The target is a proline reductase from Bacillota, possibly a single domain of the protein. The binder is a nanobody (VHH) of 116 residues.

Target sequence: MVVTINSAPPIAHMDKDLTEARVAFITTAGIRLKSDPAFETKKGDPSFRLIPGDVDYADLTVNHDHYDTKDALEDINLVFPLDILRQFANEGRIGQVAPRHFGLMGYIPQVKKLMNKTAPAIADQLVADQVDIALLSPG

Starting nanobody: EVKLVESGGGLVQPGGSLRLSCAASGSISSFNAVGWYRQTPGKQRDLVADIMRSGRINYGDSVKGRFTISRDNTKNTVYLQMNSLKPEDTAVYYCYGLYKGYTTYWGQGTQVTVSS

Folding the sequences together gives this model.
Amino acid sequence: MVVTINSAPPIAHMDKDLTEARVAFITTAGIRLKSDPAFETKKGDPSFRLIPGDVDYADLTVNHDHYDTKDALEDINLVFPLDILRQFANEGRIGQVAPRHFGLMGYIPQVKKLMNKTAPAIADQLVADQVDIALLSPG
Amino acid sequence: EVKLVESGGGLVQPGGSLRLSCAASGSISSFNAVGWYRQTPGKQRDLVADIMRSGRINYGDSVKGRFTISRDNTKNTVYLQMNSLKPEDTAVYYCYGLYKGYTTYWGQGTQVTVSS
Repeated sequence: MVVTINSAPPIAHMDKDLTEARVAFITTAGIRLKSDPAFETKKGDPSFRLIPGDVDYADLTVNHDHYDTKDALEDINLVFPLDILRQFANEGRIGQVAPRHFGLMGYIPQVKKLMNKTAPAIADQLVADQVDIALLSPG
Repeated sequence: EVKLVESGGGLVQPGGSLRLSCAASGSISSFNAVGWYRQTPGKQRDLVADIMRSGRINYGDSVKGRFTISRDNTKNTVYLQMNSLKPEDTAVYYCYGLYKGYTTYWGQGTQVTVSS
């Protein structure tokens, strides 16, 4: 899924060549740095976590489900294929990988907070980072 | 509830230096990112520099090598050391914080003017 940034100043336009585009991921699979606080999984969590564009996958985790620990890296790679995005940038197929990416929970019943705080905060960061394309990766 | 207060702006000659400070009324260790943006009239905001919770620092392309961001978590203060200032660095500089992954805070801004 490709999402064009359109909520604020005209930073990215559809006429910009993909080979010049700065691309960010937004994932709802609960991905975060191991060093960040865990998401609230039972009641849901409207917050996001920042993921550095140059992150080592070994520093990432997904939900605190110990049953899935051995498969965590494979699961992350399926829903957050940052290494593929890096490859595209190295091959000149996109302009560059954005400096930060966004992890959210897949279960967010706090719709008002999501719409009125979380989404605007993500948009502010995307605009500030001059991101042209945000890819949504559902969990 | 969290307030960000900038200080250190002013008038400086090209080639000069300034140090900006941003005092937070709450713990900056709770912020996912803290840092500085700047804006000139009629233009969009530009990232100057920020520090993510992980410790990763990001700089805008036009300030790399000239500006240094740092933080002091015990004083809840973020600093921006600006060296080798140019006229194009003239802007209002805003302290910025992303709090708890859904709340953004902005300071009131401090004017930096680089002029002969």

Numbering is sequential along each chain, not by an antibody scheme. The site spans a loop and strand at target residues 46–52, neighbouring loops, the strand carrying Arg100, and a helical stretch from Lys113 to Asp129. All structures and outcomes here are computed predictions, not measurements. Each trial modifies the best design so far, called the parent sequence.

## Trial 1: Lys100→Glu

The binder's Lys100, in CDR3, only grazes target Ser47. Lys100→Glu brings no appreciable change in predicted binding, and the parent sequence stays. Glutamate grazes the same serine, so charge seems to matter little at this peripheral position.

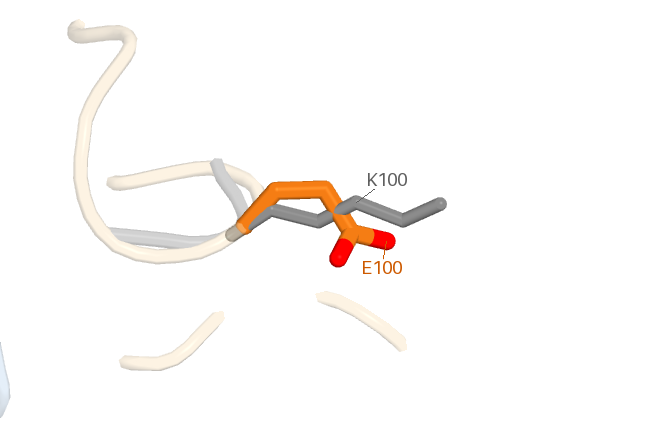
Lys100→Glu, with no target residue near enough to draw; close-ups show the old side chain in gray, the new one in orange and target residues in blue. Each close-up shows one of several predicted models, with close polar atoms joined by dashes; a bond that most other predictions lack is treated as absent in the text.

## Trial 2: Tyr96→Gln and Gly101→Asn

In CDR3, Tyr96 lies against target Gln125 and hydrogen-bonds to it, while Gly101 makes a backbone-to-backbone hydrogen bond with target Phe48. The variant is predicted to be affinity-lowering and is dropped. It cannot be placed reliably on the target. Losing the ring or crowding the backbone pairing could each be responsible.

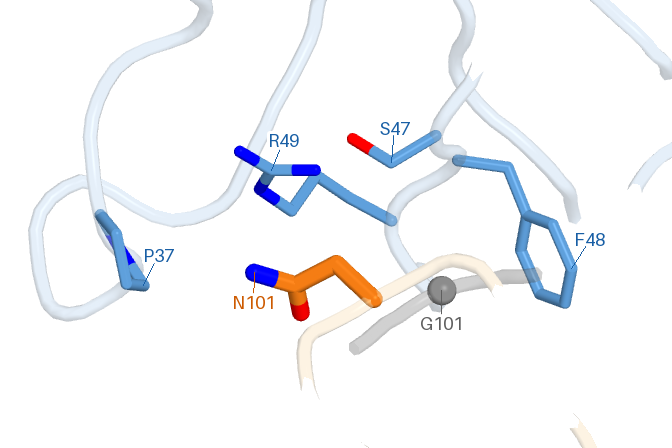
Gly101→Asn, with target Pro37, Ser47, Phe48 and Arg49.

## Trial 3: Asp50→Met

The binder's Asp50, in CDR2, forms a salt bridge with target Arg100. With methionine there, the binder is expected to be far looser than the parent sequence, which is kept. No dependable binding geometry emerges, probably because methionine offers the arginine no countercharge.

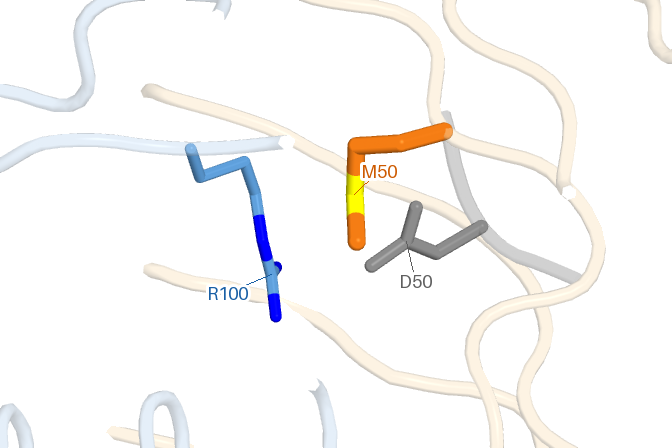
Asp50→Met, with target Arg100.

## Trial 4: Asn58→Lys and Gly101→Leu

Asn58, in CDR2, brushes target Pro99 and Arg100, and Gly101 pairs with the backbone of target Phe48. Together the replacements give a much worse predicted binder, which is discarded. Its placement is uncertain. Lysine might repel Arg100, and leucine might obstruct the close backbone approach that glycine allows.

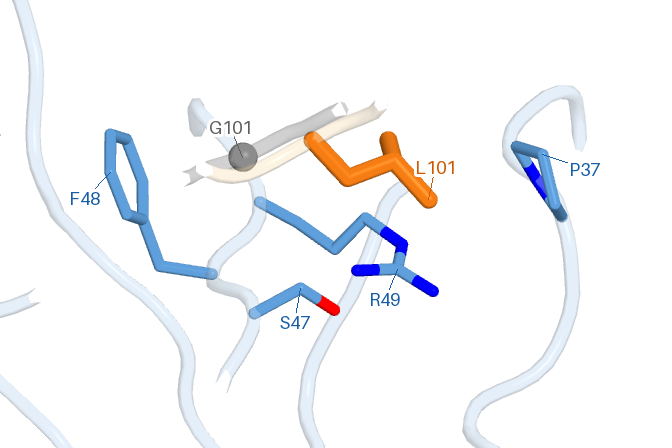
Gly101→Leu, with target Pro37, Ser47, Phe48 and Arg49.

## Trial 5: Thr104→Lys

Thr104, in CDR3, makes slight contact with Ala121 and Asp124 on the target helix. Variant Thr104→Lys is modelled as strongly affinity-lowering and is set aside. A salt bridge to Asp124 might seem plausible, but no reliable complex forms in the model. Perhaps the long, charged side chain fits poorly against the helix.

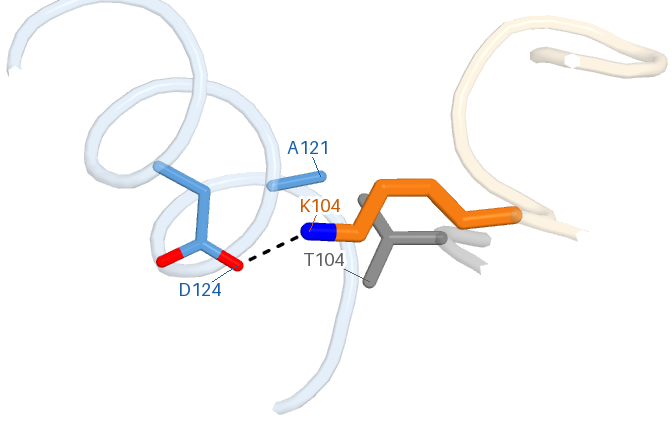
Thr104→Lys, with target Ala121 and Asp124.

## Trial 6: Ile57→Lys

Ile57, in CDR2, has no consistent contact with the target. The lysine variant is predicted to bind more tightly and becomes the parent sequence.

Lysine makes no lasting contact either, but other binder residues gain some: Tyr37 hydrogen-bonds to target Gln125, Met52 meets Leu33, and Arg56 forms a salt bridge with Asp59. The benefit seems indirect, perhaps a small shift in how CDR2 sits.

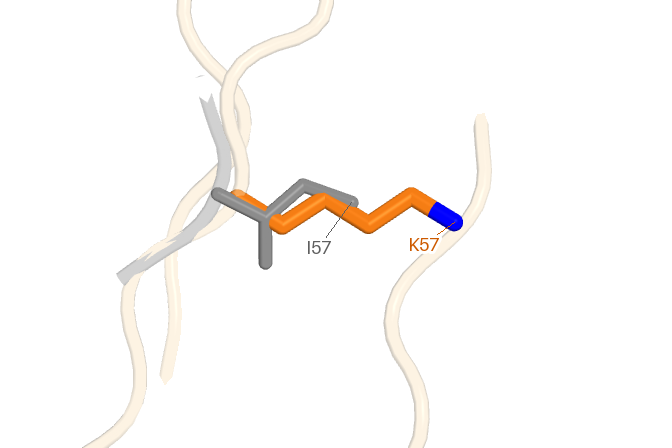
Ile57→Lys, with the old binder laid onto the new pose and no target residue near enough to draw.

## Trial 7: Ser54→Glu and Gly101→Pro

Ser54, in CDR2, skims target Ser35, and Gly101 bonds to the backbone of target Phe48. The pair makes a much worse binder in the prediction, so the parent sequence stands. No trustworthy pose is found. Proline lacks an amide hydrogen and restricts the backbone, which could spoil the pairing, though the glutamate may also contribute.

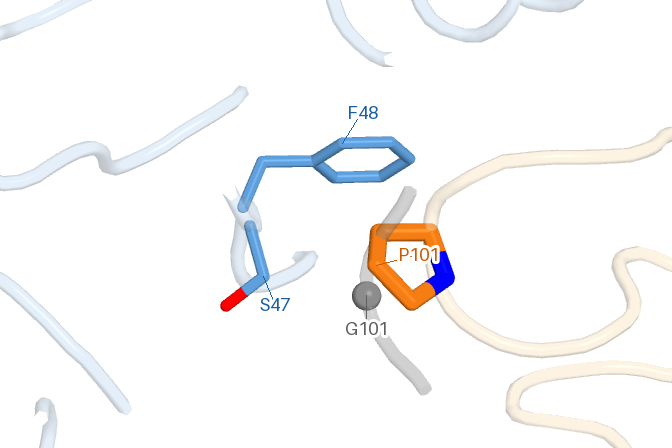
Gly101→Pro, with target Ser47 and Phe48.

## Trial 8: Tyr96→Lys and Leu98→Trp

Tyr96 contacts target Gln125, while Leu98, also in CDR3, rests on target Phe48 and Leu50. This variant is computed to be strongly affinity-lowering and is not kept. The model cannot settle on a position for it. Tryptophan may be too large for the hydrophobic patch, or lysine a poor substitute for a ring against the helix.

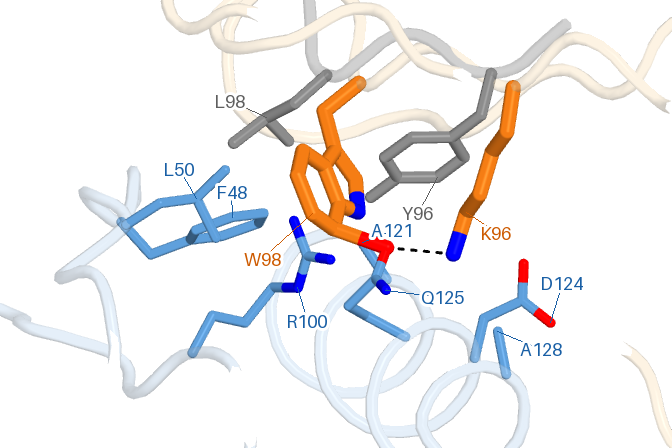
Leu98→Trp and Tyr96→Lys, with target Phe48, Leu50, Arg100, Ala121, Asp124, Gln125 and Ala128.

## Trial 9: Asp50→Thr

Threonine replaces the binder's Asp50, the salt-bridge partner of target Arg100. Predicted binding is far looser than for the parent sequence, which remains. The docking is unreliable, suggesting that a small polar side chain cannot stand in for the carboxylate.

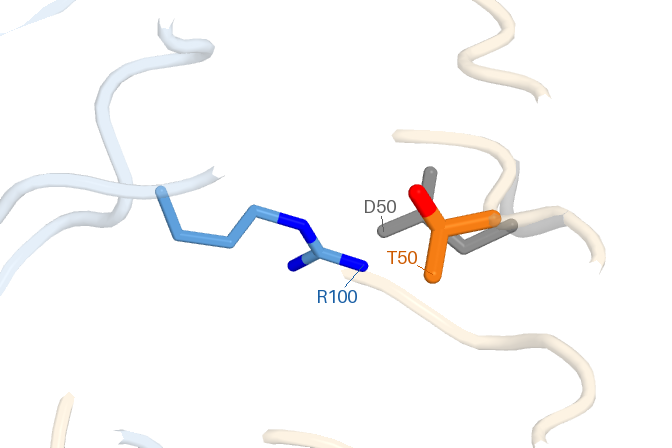
Asp50→Thr, with the variant laid onto the earlier design's pose and target Arg100 drawn.

## Trial 10: Phe31→Leu

Phe31, in CDR1, makes no persistent contact with the target. Phe31→Leu gives a worse predicted binder and is dropped.

Leucine also stays clear of the target, yet the interface shifts. The binder's Tyr96 leaves target Gln125 to hydrogen-bond with Arg100, and Thr104 loses the contact it has by now with Ala121, although Gln44 reaches target Val127. The phenyl ring may support the binding loops from within.

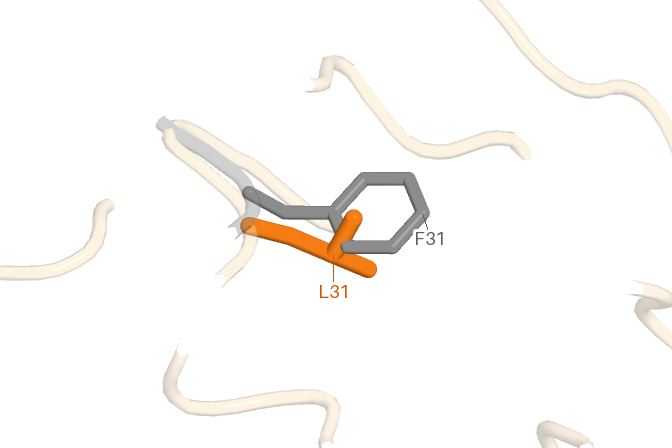
Phe31→Leu, with no target residue near enough to draw.

## Trial 11: Asp50→Asn

Asparagine keeps the shape of the binder's Asp50 but removes the charge facing target Arg100. The variant is predicted to be strongly affinity-lowering and is rejected. It too lacks a credible pose. Since methionine, threonine and this close mimic all fare badly, the negative charge is probably what counts.

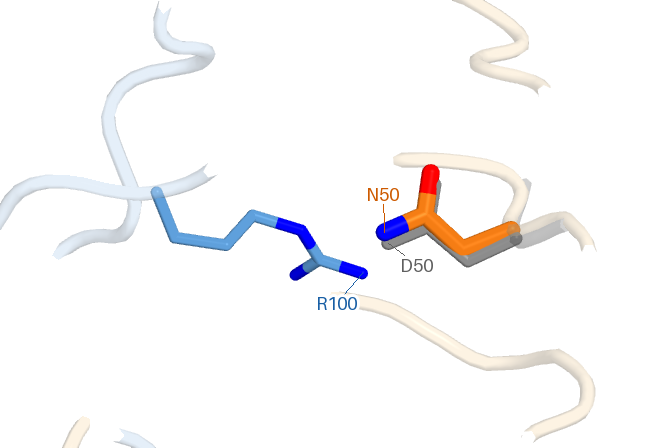
Asp50→Asn, with the variant laid onto the earlier design's pose and target Arg100 drawn.

## Trial 12: Arg56→Tyr and Thr104→Gln

Arg56, in CDR2, lies on target Pro52 and forms salt bridges with Asp54 and Asp59. Thr104 rests on target Ala121. The variant is expected to bind more tightly and becomes the parent sequence.

Tyr56 covers target Leu33, Pro52 and Val55, and hydrogen-bonds to Asp59 and the backbone of Asp56. Gln104 keeps Ala121 and adds a hydrogen bond to Asp124. Elsewhere, binder Gln44 meets Val127, Asn58 settles on Arg100, and Leu47 pairs backbones with Ala128. Binder Tyr37 loses hydrogen bonds to Gln125 and Asp129, and Met52 leaves Leu33.

Tyrosine plausibly suits a hydrophobic patch with an acidic rim, and glutamine has more reach than threonine, but their contributions cannot be separated here.

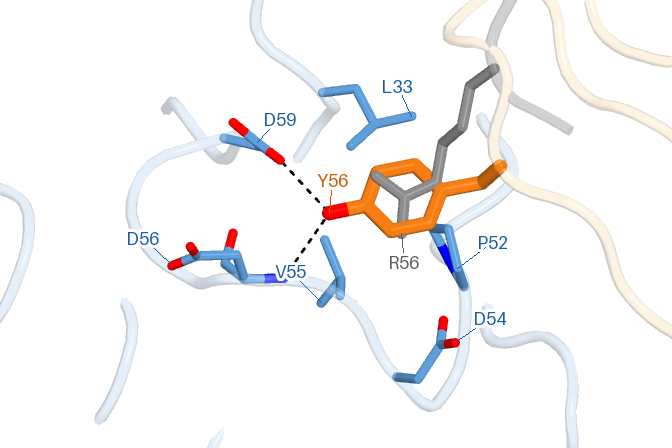
Arg56→Tyr, with target Leu33, Pro52, Asp54, Val55, Asp56 and Asp59.

## Trial 13: Gln104→Ala

The binder's Gln104 touches target Ala121 and hydrogen-bonds to Asp124. Gln104→Ala yields a much worse predicted binder, so glutamine stays.

Alanine holds no stable contact, and the parent's contacts through Gln44, Leu47 and Asn58 disappear. Tyr37 gains a bond to target Asp129 and Tyr96 leans on Gln125, apparently without compensating. Given the earlier lysine result, this position seems to favor a neutral polar side chain that reaches the helix.

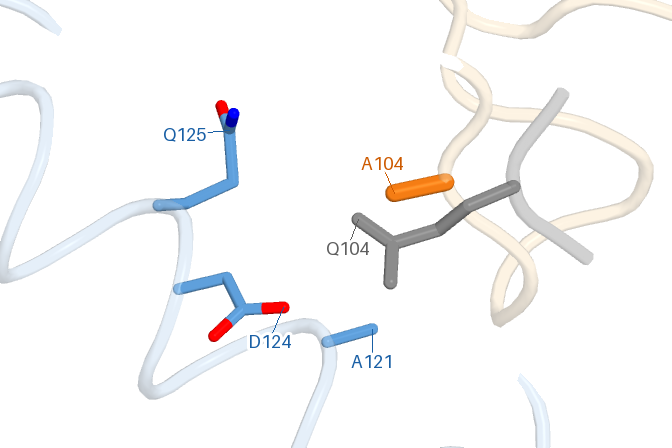
Gln104→Ala, with target Ala121, Asp124 and Gln125.

## Trial 14: Arg53→His and Tyr96→Phe

Arg53, in CDR2, lies against target Pro37, and Tyr96 hydrogen-bonds to target Gln125. The variant is modelled as affinity-lowering and is not carried forward.

Histidine only skirts target Ser35, Asp36 and Pro37. Phenylalanine touches Gln125, but the hydrogen bond now comes from binder Tyr37. The binder also loses contact with Val127 and its bonds to the backbones of Ala128 and Asp56. Either the shorter reach or the missing hydroxyl could be the cause.

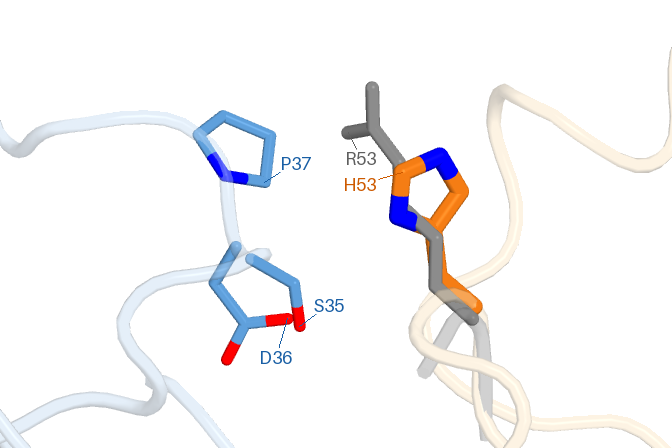
Arg53→His, with target Ser35, Asp36 and Pro37.

## Trial 15: Ser54→Lys and Tyr102→Phe

Ser54 lightly touches target Leu33 and Ser35. Tyr102, in CDR3, sits among target Pro46, Ser47, Lys117 and Thr118 and hydrogen-bonds to Lys113. Predicted binding is looser than for the parent sequence, which is retained.

Lys54 forms a salt bridge with target Asp59, binder Arg53 forms one with Asp36, and Tyr37 bonds to Gln125. However, Phe102 keeps only Ser47 and Lys117, and binder Gln44 and Asn58 lose their hold on Val127 and Arg100. The lost packing may outweigh the new charge pairs.

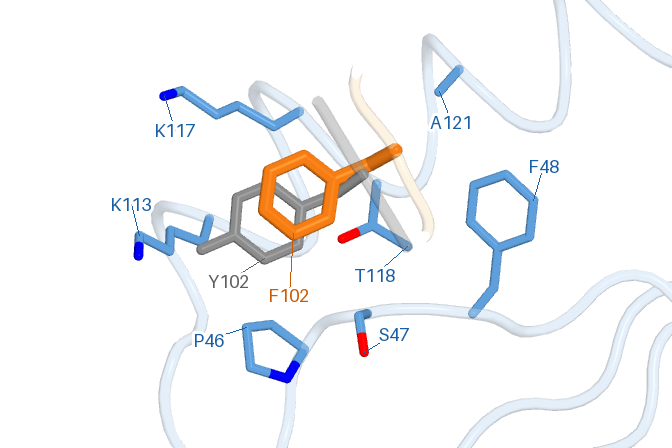
Tyr102→Phe, with target Pro46, Ser47, Phe48, Lys113, Lys117, Thr118 and Ala121.

## Trial 16: Tyr102→Leu

This time Tyr102, with its packing and its bond to target Lys113, is replaced alone. Tyr102→Leu leaves predicted binding about the same, and the parent sequence keeps its tyrosine.

Leucine contacts target Pro46, Ser47 and Lys117 but gives up Thr118 and the hydrogen bond. Neither ring nor hydroxyl seems essential, so the missing hydroxyl alone is unlikely to explain the previous trial.

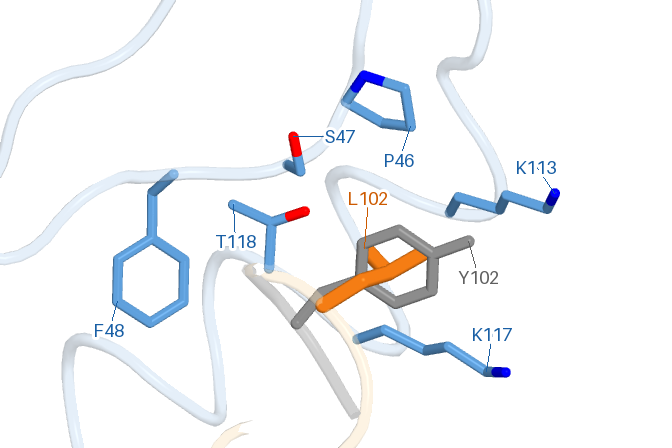
Tyr102→Leu, with target Pro46, Ser47, Phe48, Lys113, Lys117 and Thr118.

## Trial 17: Asn32→Asp

In the parent sequence, Asn32 of CDR1 just brushes target Arg49. Variant Asn32→Asp is predicted to be affinity-enhancing and becomes the new parent.

Aspartate only grazes target Phe48 and forms no salt bridge with Arg49. Instead, binder Arg53 gains one with target Asp36. The effect appears indirect, and the contacts do not show how it arises.

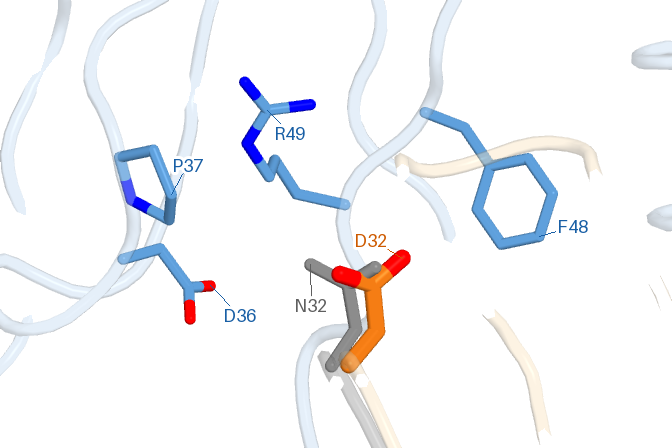
Asn32→Asp, with target Asp36, Pro37, Phe48 and Arg49.

## Trial 18: Asn58→Phe and Lys100→Asn

The binder's Asn58 rests on target Arg100, and its Lys100 grazes target Ser47. The variant is expected to bind more loosely than the parent sequence and is dropped.

Asn100 still grazes Ser47. Phe58 lies on target Pro99 instead of Arg100, and binder Leu47 loses both its Arg100 contact and its backbone bond to Ala128. Because position 100 tolerated glutamate, the bulky ring is the likelier cause, though it is not tested alone.

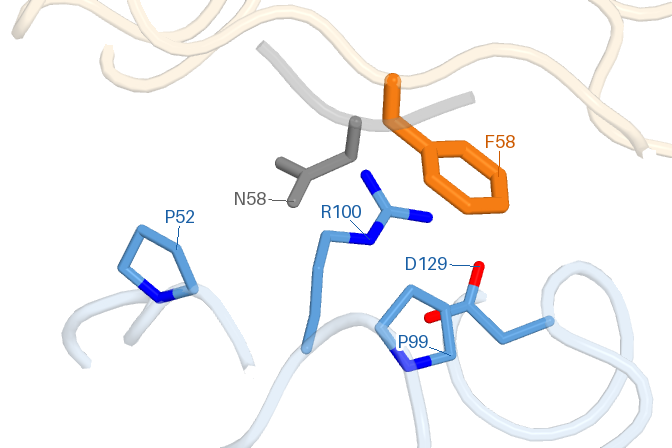
Asn58→Phe, with target Pro52, Pro99, Arg100 and Asp129.

## What the target wants

The best design carries Asn32→Asp, Arg56→Tyr, Ile57→Lys and Thr104→Gln. It is predicted to bind far better than the starting nanobody, with a confidently modelled interface.

Final nanobody: EVKLVESGGGLVQPGGSLRLSCAASGSISSFDAVGWYRQTPGKQRDLVADIMRSGYKNYGDSVKGRFTISRDNTKNTVYLQMNSLKPEDTAVYYCYGLYKGYTQYWGQGTQVTVSS

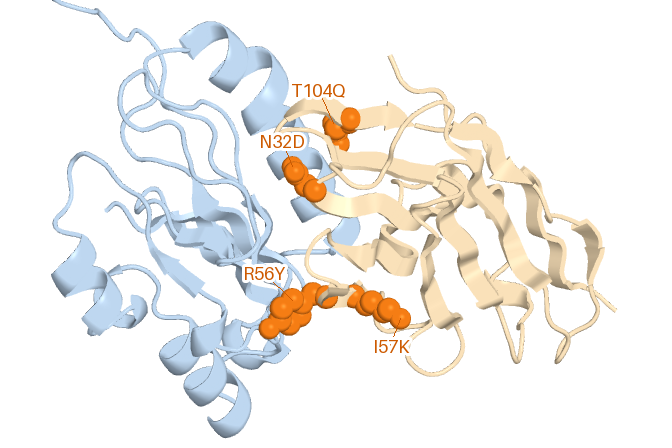
The final complex, with the target in pale blue, the binder in pale orange and side chains that differ from the start as orange spheres.

The predictions most clearly favor a negative charge at binder position 50, facing target Arg100, and a neutral polar side chain at 104, where glutamine reaches Ala121 and Asp124. Tyr56 appears to suit the patch at target Leu33, Pro52 and Val55, although it is never tested alone.

The modelled interface also rests on Met52 and Leu98 against target Leu50, Gly101 paired with the Phe48 backbone, Tyr96 bonded to Gln125, and Arg53 beside Asp36 and Pro37. Framework residues contribute too: Tyr37 and Leu47 meet target Arg100 and Ala128, Gln44 touches Val127, and Asp61 pairs with Arg22. Position 102 accepts leucine as well as tyrosine, and position 100 accepts either charge. Asp32, Lys57 and Phe31 are favored despite little or no direct contact.

The predictions argue against neutralizing Asp50, putting alanine or lysine at 104, or shrinking Phe31 to leucine. They also counsel caution with Asn58, Tyr96, Leu98 and Gly101, where every replacement lowers predicted binding, though always alongside a second change.